The target is an acetamidase from Myxococcota.

Target sequence: MFQATLRQHYALEEVDLLVLEETYVGDVGPGDELTVALPDGTEAAFTVHDLAWGSAMNAHNPPLTLIVKGLKGAHPVAGAIVATPL

Starting nanobody, numbered sequentially along the chain: QVQLQESGGGSVQPGGSLTLSCAASGYTDRIILVGWFRQAPGKENEGVAAIDAEDGRTTYADSVKGRFTISRDNAKDTVYLRMNSLKPEDTAIYYCASLGIDLSSESVKTYWGQGTQVTVSS

Predicted structure:
């Protein structure tokens, strides 16, 4: 199970970049499916494409940063919960 | 093409101090994070410290908190790692890294420096 708080979101043409707060718990890797809470109270599902700066560098290291696909114009904001779907 | 150049490595006795510098040139990217990583012999690469290029927020590995300080010179695109109270276990090759978004392709890229050796030995 993975859970994190979103620090910053960057929308790019082919992918989105999610920079996560260092308080995250659990593990995440390429191919994992996650959700992120949106301001309107819904959730957007997405797939982790790769780790730009990743948990393989130690859980106490600089910010975990995900390259993701599937957000399709959703605009999560700082503080949103990113997690393994229930 | 972004290039990162580290300097400031060397040998020091335990308890000593060193300051590493990472100068960036050739910017074509929106820089998101700049950080320091290290690789000791027989160990995997590990993150040491990072600074957010947009808001200046810093992050540290637990093993260096209170001893190391990352900072950025906004006027010169240079990032520093001030290392105090050095221990033998800090011996490693230290690499500067930059995470950015290529402005032309909007692809995410990480750039790595060539590394600088830090040796702490009695």
């Amino acid at each position: 199970m993975f859970q994190a708080t979103l620090r910053q979101h960057y929308a790019l043409e082919e992918v989105d970049l999610l920079v996560l707060e260092e308080t995250y718990v659990g593990d995440v890797g390429p191919g994992d499916e996650l959700t992120v809470a949106l301001p309107d109270g819904t959730e957007a599902a997405f797939t982790v494409h790769d780790l730009a700066w990743g948990s393989a560098m130690n859980a106490h290291n600089p910010p975990l940063t995900l390259i993701v696909k599937g957000l399709k114009g959703a605009h999560p904001v700082a503080g949103a919960i990113v997690a393994t779907p229930l | 093409q972004v290039q990162l150049q580290e300097s400031g490595g060397g040998s020091v006795q335990p308890g000593g101090s060193l300051t590493l510098s990472c100068a960036a040139s050739g910017y074509t990217d929106r820089i998101i994070l700049v950080g320091w990583f290290r690789q000791a012999p027989g160990k995997e690469n590990e993150g040491v410290a990072a600074i957010d290029a947009e808001d200046g927020r810093t992050t540290y590995a637990d093993s260096v908190k209170g001893r190391f300080t990352i900072s950025r010179d906004n006027a010169k695109d240079t990032v520093y790692l001030r290392m105090n109270s050095l221990k033998p276990e800090d011996t490693a090759i230290y690499y500067c890294a930059s995470l950015g978004i290529d402005l032309s392709s909007e692809s995410v890229k990480t750039y790595w420096g060539q590394g600088t050796q830090v040796t702490v030995s009695s």

All structures and outcomes here are a model's predictions, plausible but untested by experiment.

## Design 1: position 32

In the binder's CDR1, Ile32 rests against the target's Tyr10. What happens with valine in place of Ile32?

The mutation is predicted to be neutral. Valine still reaches Tyr10, so isoleucine's extra carbon appears dispensable. The starting nanobody remains the parent, the best design so far and the one to which new mutations are added.

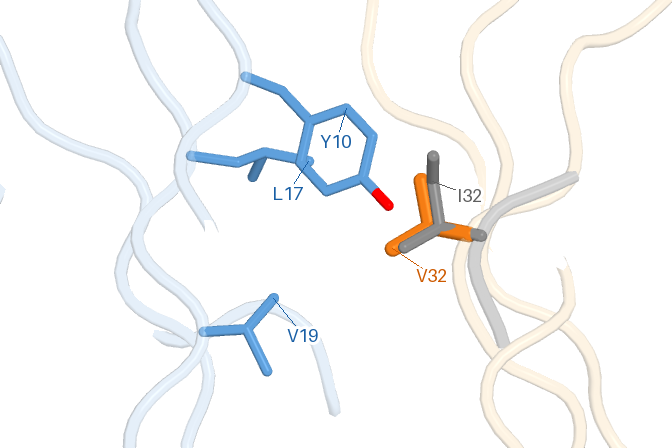
Valine in place of Ile32 near target Tyr10, with the old side chain gray, the new one orange and target residues blue. Here and below, any dashes link polar atoms that lie close in one sampled model; the description keeps to bonds found in a majority of the models.

## Design 2: positions 98 and 108

In CDR3, Ser98 grazes the target's Trp53, while Val108 lies against its Leu17 and Ile67. How does the binder fare with threonine in place of both Ser98 and Val108?

Computed binding goes down, and the pair is dropped. The model cannot place this binder reliably, leaving no contacts to interpret. A hydroxyl at 108 may suit its hydrophobic surroundings poorly, but either mutation could be responsible.

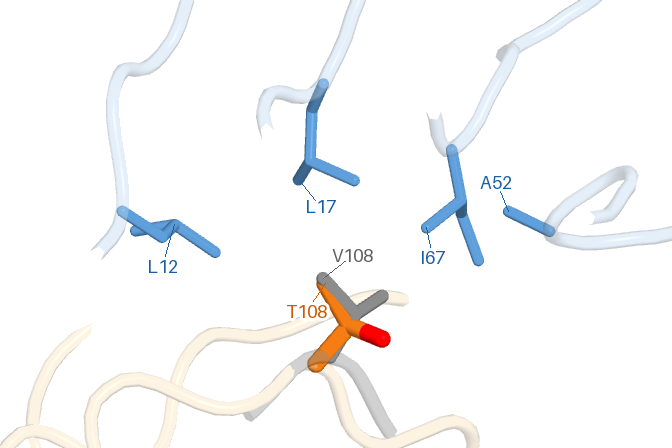
Threonine in place of Val108, with target Leu12, Leu17, Ala52 and Ile67.

## Design 3: positions 57 and 58

Arg57 in CDR2 forms a salt bridge with the target's Glu21 but also presses against its like-charged Arg7. Binder Thr58 has no steady contact. What follows from tyrosine in place of Arg57 and asparagine in place of Thr58?

The predicted effect is neutral, so the parent stays. Tyrosine lies against Arg7 and hydrogen-bonds to target Glu22, while the asparagine finds no lasting partner. Relief from repulsion may offset the lost salt bridge.

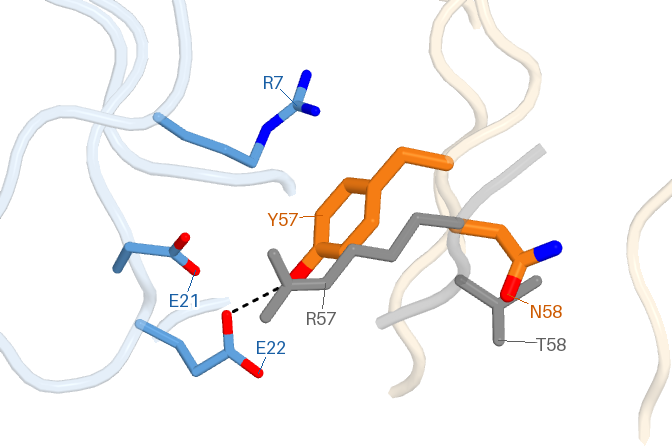
Tyrosine in place of Arg57 and asparagine in place of Thr58, with target Arg7, Glu21 and Glu22.

## Design 4: positions 30 and 33

In CDR1, Arg30 touches the target's Tyr10, and Leu33 its Trp53 and Pro63. What do asparagine in place of Arg30 and methionine in place of Leu33 do?

Computed binding holds about level, and neither is kept. Methionine retains leucine's partners and adds target Val19, but asparagine lets go of Tyr10, and binder Leu99 loses target Thr65. The gains and losses may cancel.

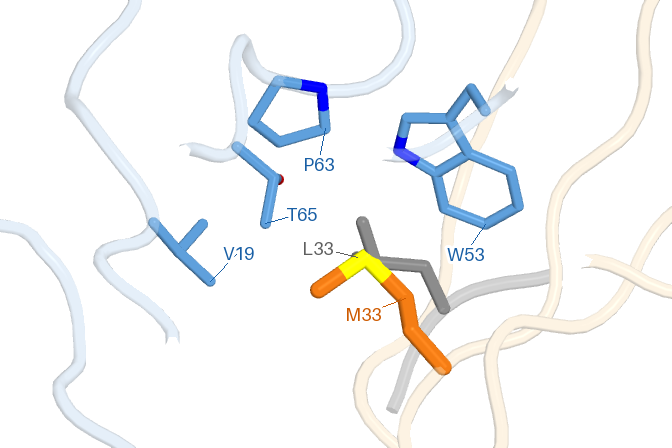
Methionine in place of Leu33, with target Val19, Trp53, Pro63 and Thr65.

## Design 5: position 30

The parent's Arg30 leans on target Tyr10. What is the effect of isoleucine in place of Arg30?

This is predicted to be neutral, and the parent is unchanged. Isoleucine makes no steady contact with the target, which suggests that arginine's contact with Tyr10 contributes little.

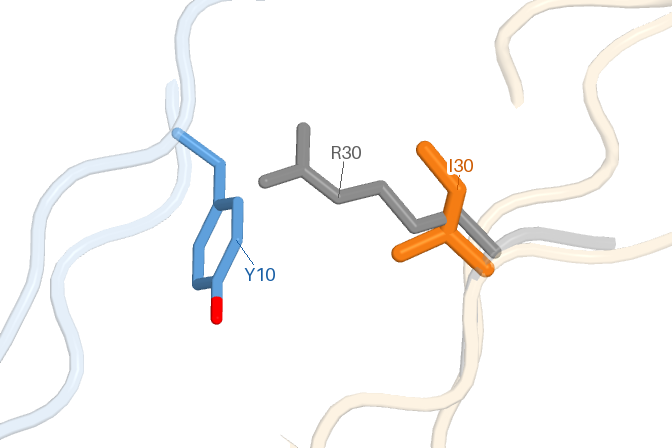
Isoleucine in place of Arg30, near target Tyr10.

## Design 6: positions 32 and 33

The binder's Ile32 meets target Tyr10, and its Leu33 meets target Trp53 and Pro63. What comes of lysine in place of Ile32 and glycine in place of Leu33?

The pair is predicted to be deleterious and is discarded. No dependable bound arrangement emerges, so any explanation is tentative. Glycine removes a hydrophobic side chain and may loosen CDR1, while lysine brings charge to a nonpolar contact.

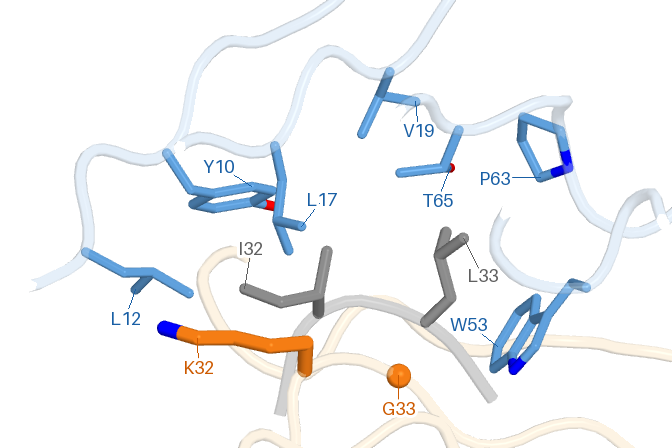
Lysine in place of Ile32 and glycine in place of Leu33, with target residues including Tyr10, Trp53 and Pro63.

## Design 7: positions 106 and 110

Glu106 in CDR3 hydrogen-bonds to the backbone of target Glu13, close to that residue's negative charge. Binder Thr110 hydrogen-bonds to target Trp53. How does the design respond to lysine in place of Glu106 and serine in place of Thr110?

Computed binding hardly moves, and the parent stands. Lysine lies against Glu13, serine only brushes target Ala52, and binder Trp112 picks up target Met57. Removing the repulsion may merely compensate for the lost hydrogen bonds.

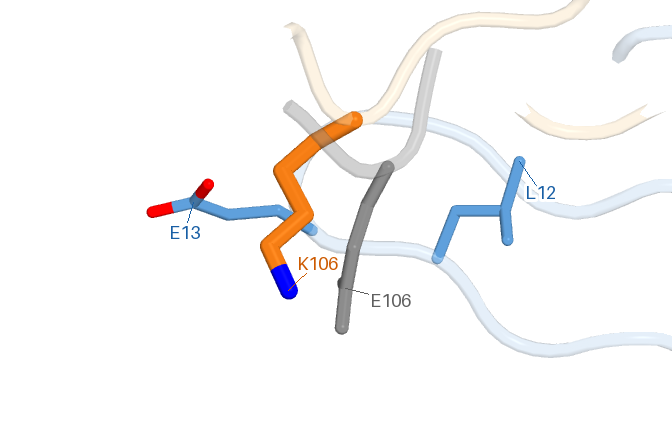
Lysine in place of Glu106, with target Leu12 and Glu13.

## Design 8: position 97

At the base of CDR3, Ala97 just reaches the target's Trp53. What changes with leucine in place of Ala97?

The mutation is neutral in the prediction and is not retained. Leucine makes fuller contact with Trp53, but binder Leu99 loses target Thr65, so the added bulk may simply trade one contact for another.

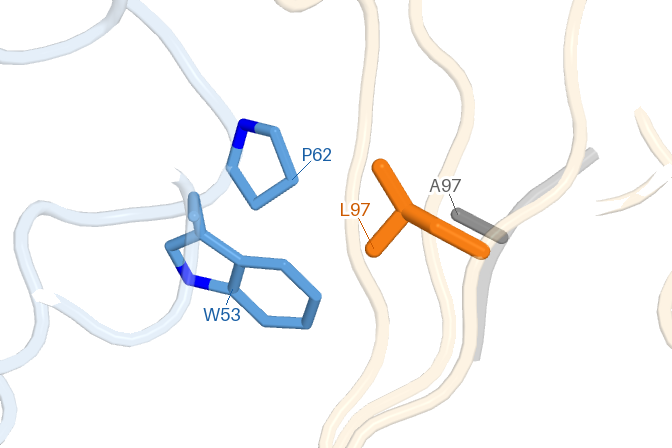
Leucine in place of Ala97, with target Trp53 and Pro62.

## Design 9: positions 52 and 59

In CDR2, Asp52 forms a salt bridge with target Arg7. Binder Thr59 hydrogen-bonds to target Glu22 and rests against it and Pro63. What results from glutamine in place of Asp52 and leucine in place of Thr59?

Computed binding is about the same, so neither carries forward. Glutamine hydrogen-bonds to target Arg7 and Gln8, perhaps standing in for the salt bridge. Leucine keeps threonine's packing without its hydrogen bond.

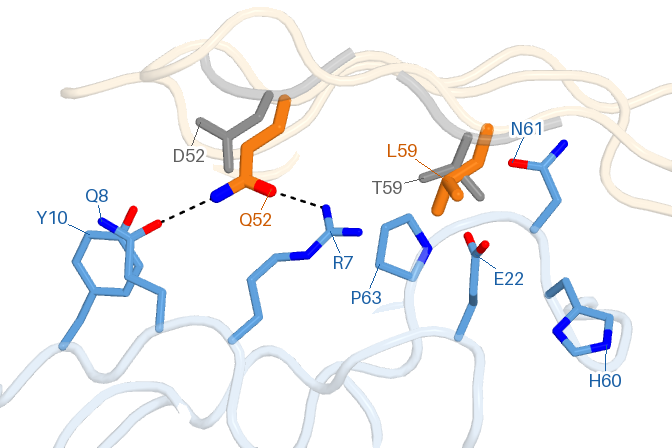
Glutamine in place of Asp52 and leucine in place of Thr59, with target Arg7, Gln8, Glu22 and Pro63.

## Design 10: positions 34 and 35

Val34 and Gly35 in CDR1 both skim the target's Trp53. What about proline in place of Val34 and serine in place of Gly35?

Together they are predicted to be neutral and are set aside. Proline has no steady contact, while the serine and binder Thr110 and Trp112 gather against Trp53. Losses elsewhere, including binder Glu54's hydrogen bond to target Tyr10, may balance this.

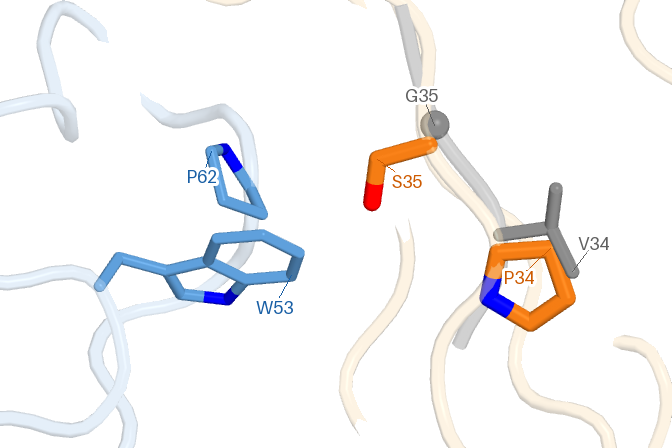
Proline in place of Val34 and serine in place of Gly35, with target Trp53 and Pro62.

## Design 11: positions 58 and 101

Thr58 in CDR2 lacks a steady partner, whereas Ile101 in CDR3 contacts target Leu12. How do tyrosine in place of Thr58 and valine in place of Ile101 fare?

Computed binding stays near that of the parent, which is retained. Tyrosine only grazes target Arg7. Valine preserves the Leu12 contact, so a smaller β-branched side chain seems sufficient there.

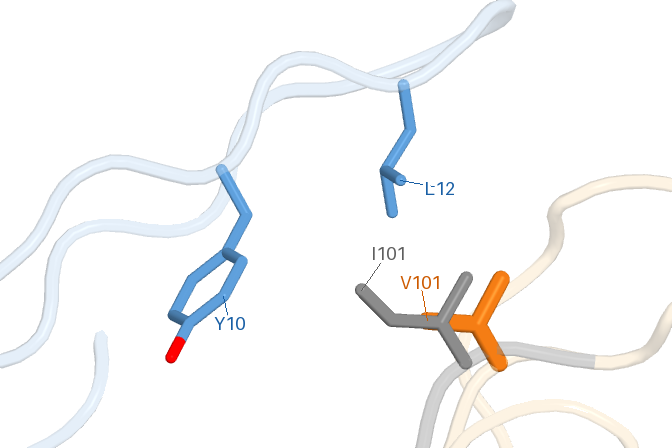
Valine in place of Ile101, with target Tyr10 and Leu12.

## Design 12: positions 97 and 101

The binder's Ala97 lightly touches target Trp53, and its Ile101 sits against target Leu12. What happens with leucine in place of both Ala97 and Ile101?

The combination is predicted to be deleterious and is dropped. The model finds no reliable placement from which to read contacts. Because Leu97 alone is neutral, suspicion falls on Leu101, which branches farther from the backbone than isoleucine or valine, or on the two leucines together.

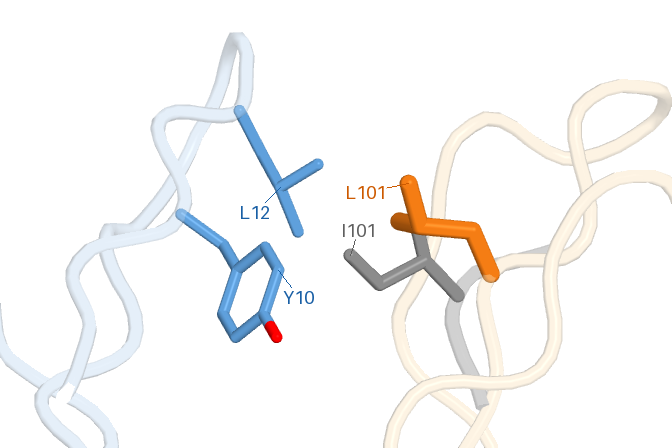
Leucine in place of Ile101, with target Tyr10 and Leu12.

## Design 13: position 108

Val108 in CDR3 contacts the target's Leu17 and Ile67. What does proline in place of Val108 do?

Computed binding goes up, and this design becomes the parent. Proline keeps valine's partners and adds target Leu12 and Val15, although binder Phe37, Glu54 and Thr59 lose some packing. The ring probably fits this hydrophobic patch more closely, and its restricted backbone may steady CDR3.

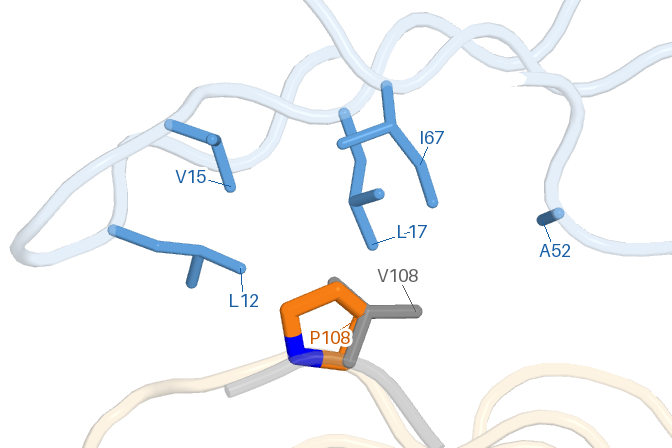
Proline in place of Val108, with target Leu12, Val15, Leu17 and Ile67.

## Design 14: positions 33 and 50

In the new parent, Leu33 of CDR1 meets target Trp53 and Pro63, while Ala50 of CDR2 scarcely reaches target Pro62 and Pro63. What follows from phenylalanine in place of Leu33 and methionine in place of Ala50?

The pair is predicted to be beneficial and joins Pro108 in the parent. Phenylalanine contacts target Val19 and Pro63, leaving Trp53 to methionine, which also lies against both target prolines. Binder Asp55 gains a salt bridge with target Arg7. The larger side chains plausibly fill spare room together, though their separate contributions are unknown.

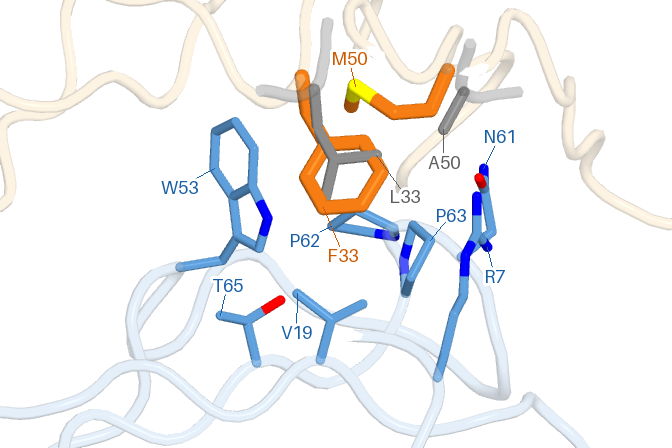
Phenylalanine in place of Leu33 and methionine in place of Ala50, with target Val19, Trp53, Pro62 and Pro63.

## Design 15: positions 30 and 101

The binder's Arg30 touches target Tyr10, and its Ile101 now touches both Tyr10 and Leu12. What is the effect of serine in place of Arg30 and leucine in place of Ile101?

Computed binding goes down sharply, and the parent stays. Both positions lose Tyr10, though leucine keeps Leu12. Binder Ala97 also loses its packing against target Trp53, and binder Glu106 its hydrogen bond to target Glu13. Other replacements at 30 are tolerated, and both designs with Leu101 suffer, so leucine's shape is the likelier cause, although it is never tested alone.

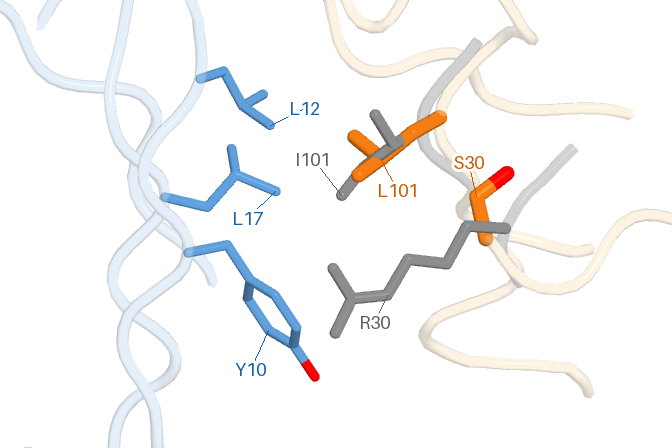
Serine in place of Arg30 and leucine in place of Ile101, with target Tyr10, Leu12 and Leu17.

## Design 16: positions 99 and 110

In CDR3, Leu99 lies against target Ala52, Trp53 and Thr65, and binder Thr110 now rests on Trp53. What comes of phenylalanine in place of Leu99 and lysine in place of Thr110?

The predicted effect is beneficial, and both mutations enter the parent. Phenylalanine keeps Ala52 and Trp53 and exchanges Thr65 for target Leu17. Lysine lies along Trp53 and hydrogen-bonds to the backbone of Ala52, while binder Glu106 now bonds backbone to backbone with target Glu13. The aromatic ring may link neighboring hydrophobic patches, and lysine's length may let it pack and bond at once, but the credit cannot be divided.

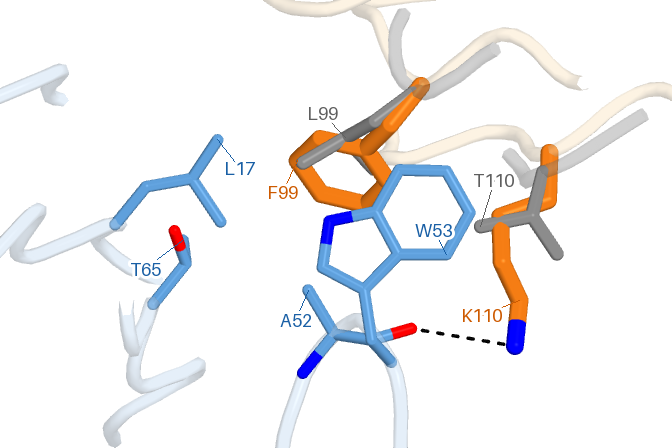
Phenylalanine in place of Leu99 and lysine in place of Thr110, with target Leu17, Ala52, Trp53 and Thr65.

## Design 17: positions 105 and 106

Ser105 in CDR3 brushes target Glu13. Binder Glu106 lies against that same residue despite their like charges, and their backbones share a hydrogen bond. What changes with asparagine in place of both Ser105 and Glu106?

Computed binding is essentially unchanged, so the parent is kept. Asn105 remains peripheral, while Asn106 preserves the backbone bond and touches target Leu12. That bond needs no particular side chain, which may explain the tolerance.

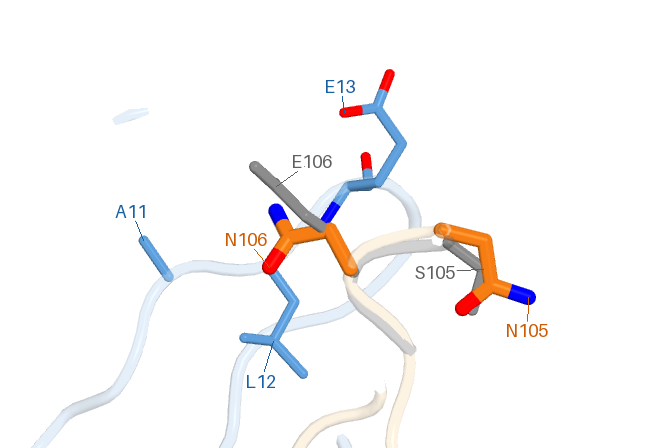
Asparagine in place of both Ser105 and Glu106, with target Ala11, Leu12 and Glu13.

## Design 18: positions 107 and 108

In CDR3, Ser107 grazes the target's Leu12, and Pro108 sits against its Val15, Leu17 and Ile67. How does the binder fare with threonine in place of Ser107 and valine in place of Pro108?

The pair is predicted to be strongly deleterious and is discarded. Threonine has no steady contact, valine keeps only Leu17, and binder Glu106 loses its backbone-to-backbone bond with target Glu13, though it gains another hydrogen bond to that backbone. Given design 13, losing proline is the likely cause, but threonine may contribute.

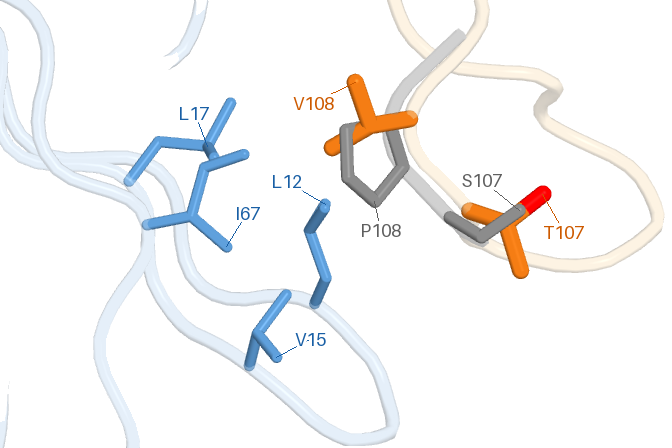
Threonine in place of Ser107 and valine in place of Pro108, with target Leu12, Val15, Leu17 and Ile67.

## What the predictions favor

Design 16 is the best overall, differing from the start by Phe33, Met50, Phe99, Pro108 and Lys110. Its computed binding is far above the starting nanobody's, and its interface is predicted with moderate confidence.

Final sequence: QVQLQESGGGSVQPGGSLTLSCAASGYTDRIIFVGWFRQAPGKENEGVAMIDAEDGRTTYADSVKGRFTISRDNAKDTVYLRMNSLKPEDTAIYYCASFGIDLSSESPKKYWGQGTQVTVSS

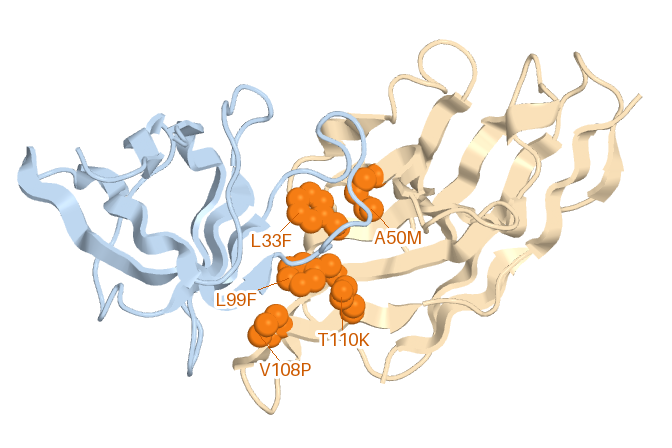
The final complex, with the target pale blue, the binder pale orange and side chains that differ from the start as orange spheres.

The predictions chiefly favor close hydrophobic coverage of this target. The clearest preference is proline at binder position 108, facing target Val15, Leu17 and Ile67. Phenylalanine at 33 with methionine at 50 covers target Val19, Trp53, Pro62 and Pro63. Phenylalanine at 99 with lysine at 110 spans target Leu17 and Trp53 and reaches the backbone of Ala52. Those four residues are supported only as pairs. At binder position 101, beside target Tyr10 and Leu12, a β-branched isoleucine or valine appears preferable.

The polar contacts seem more forgiving. The best design pairs binder Asp52 and Asp55 with target Arg7, and binder Arg57 with target Glu21, yet the designs that alter binder positions 52, 57, 59 or 106 are predicted to be neutral. Extra contact with target Trp53 does not by itself raise computed binding either.

The predictions argue against leucine at 101 and against giving up Pro108. They also disfavor threonine at both 98 and 108, and lysine at 32 with glycine at 33, combinations that weaken the hydrophobic character of the binder's contact surface.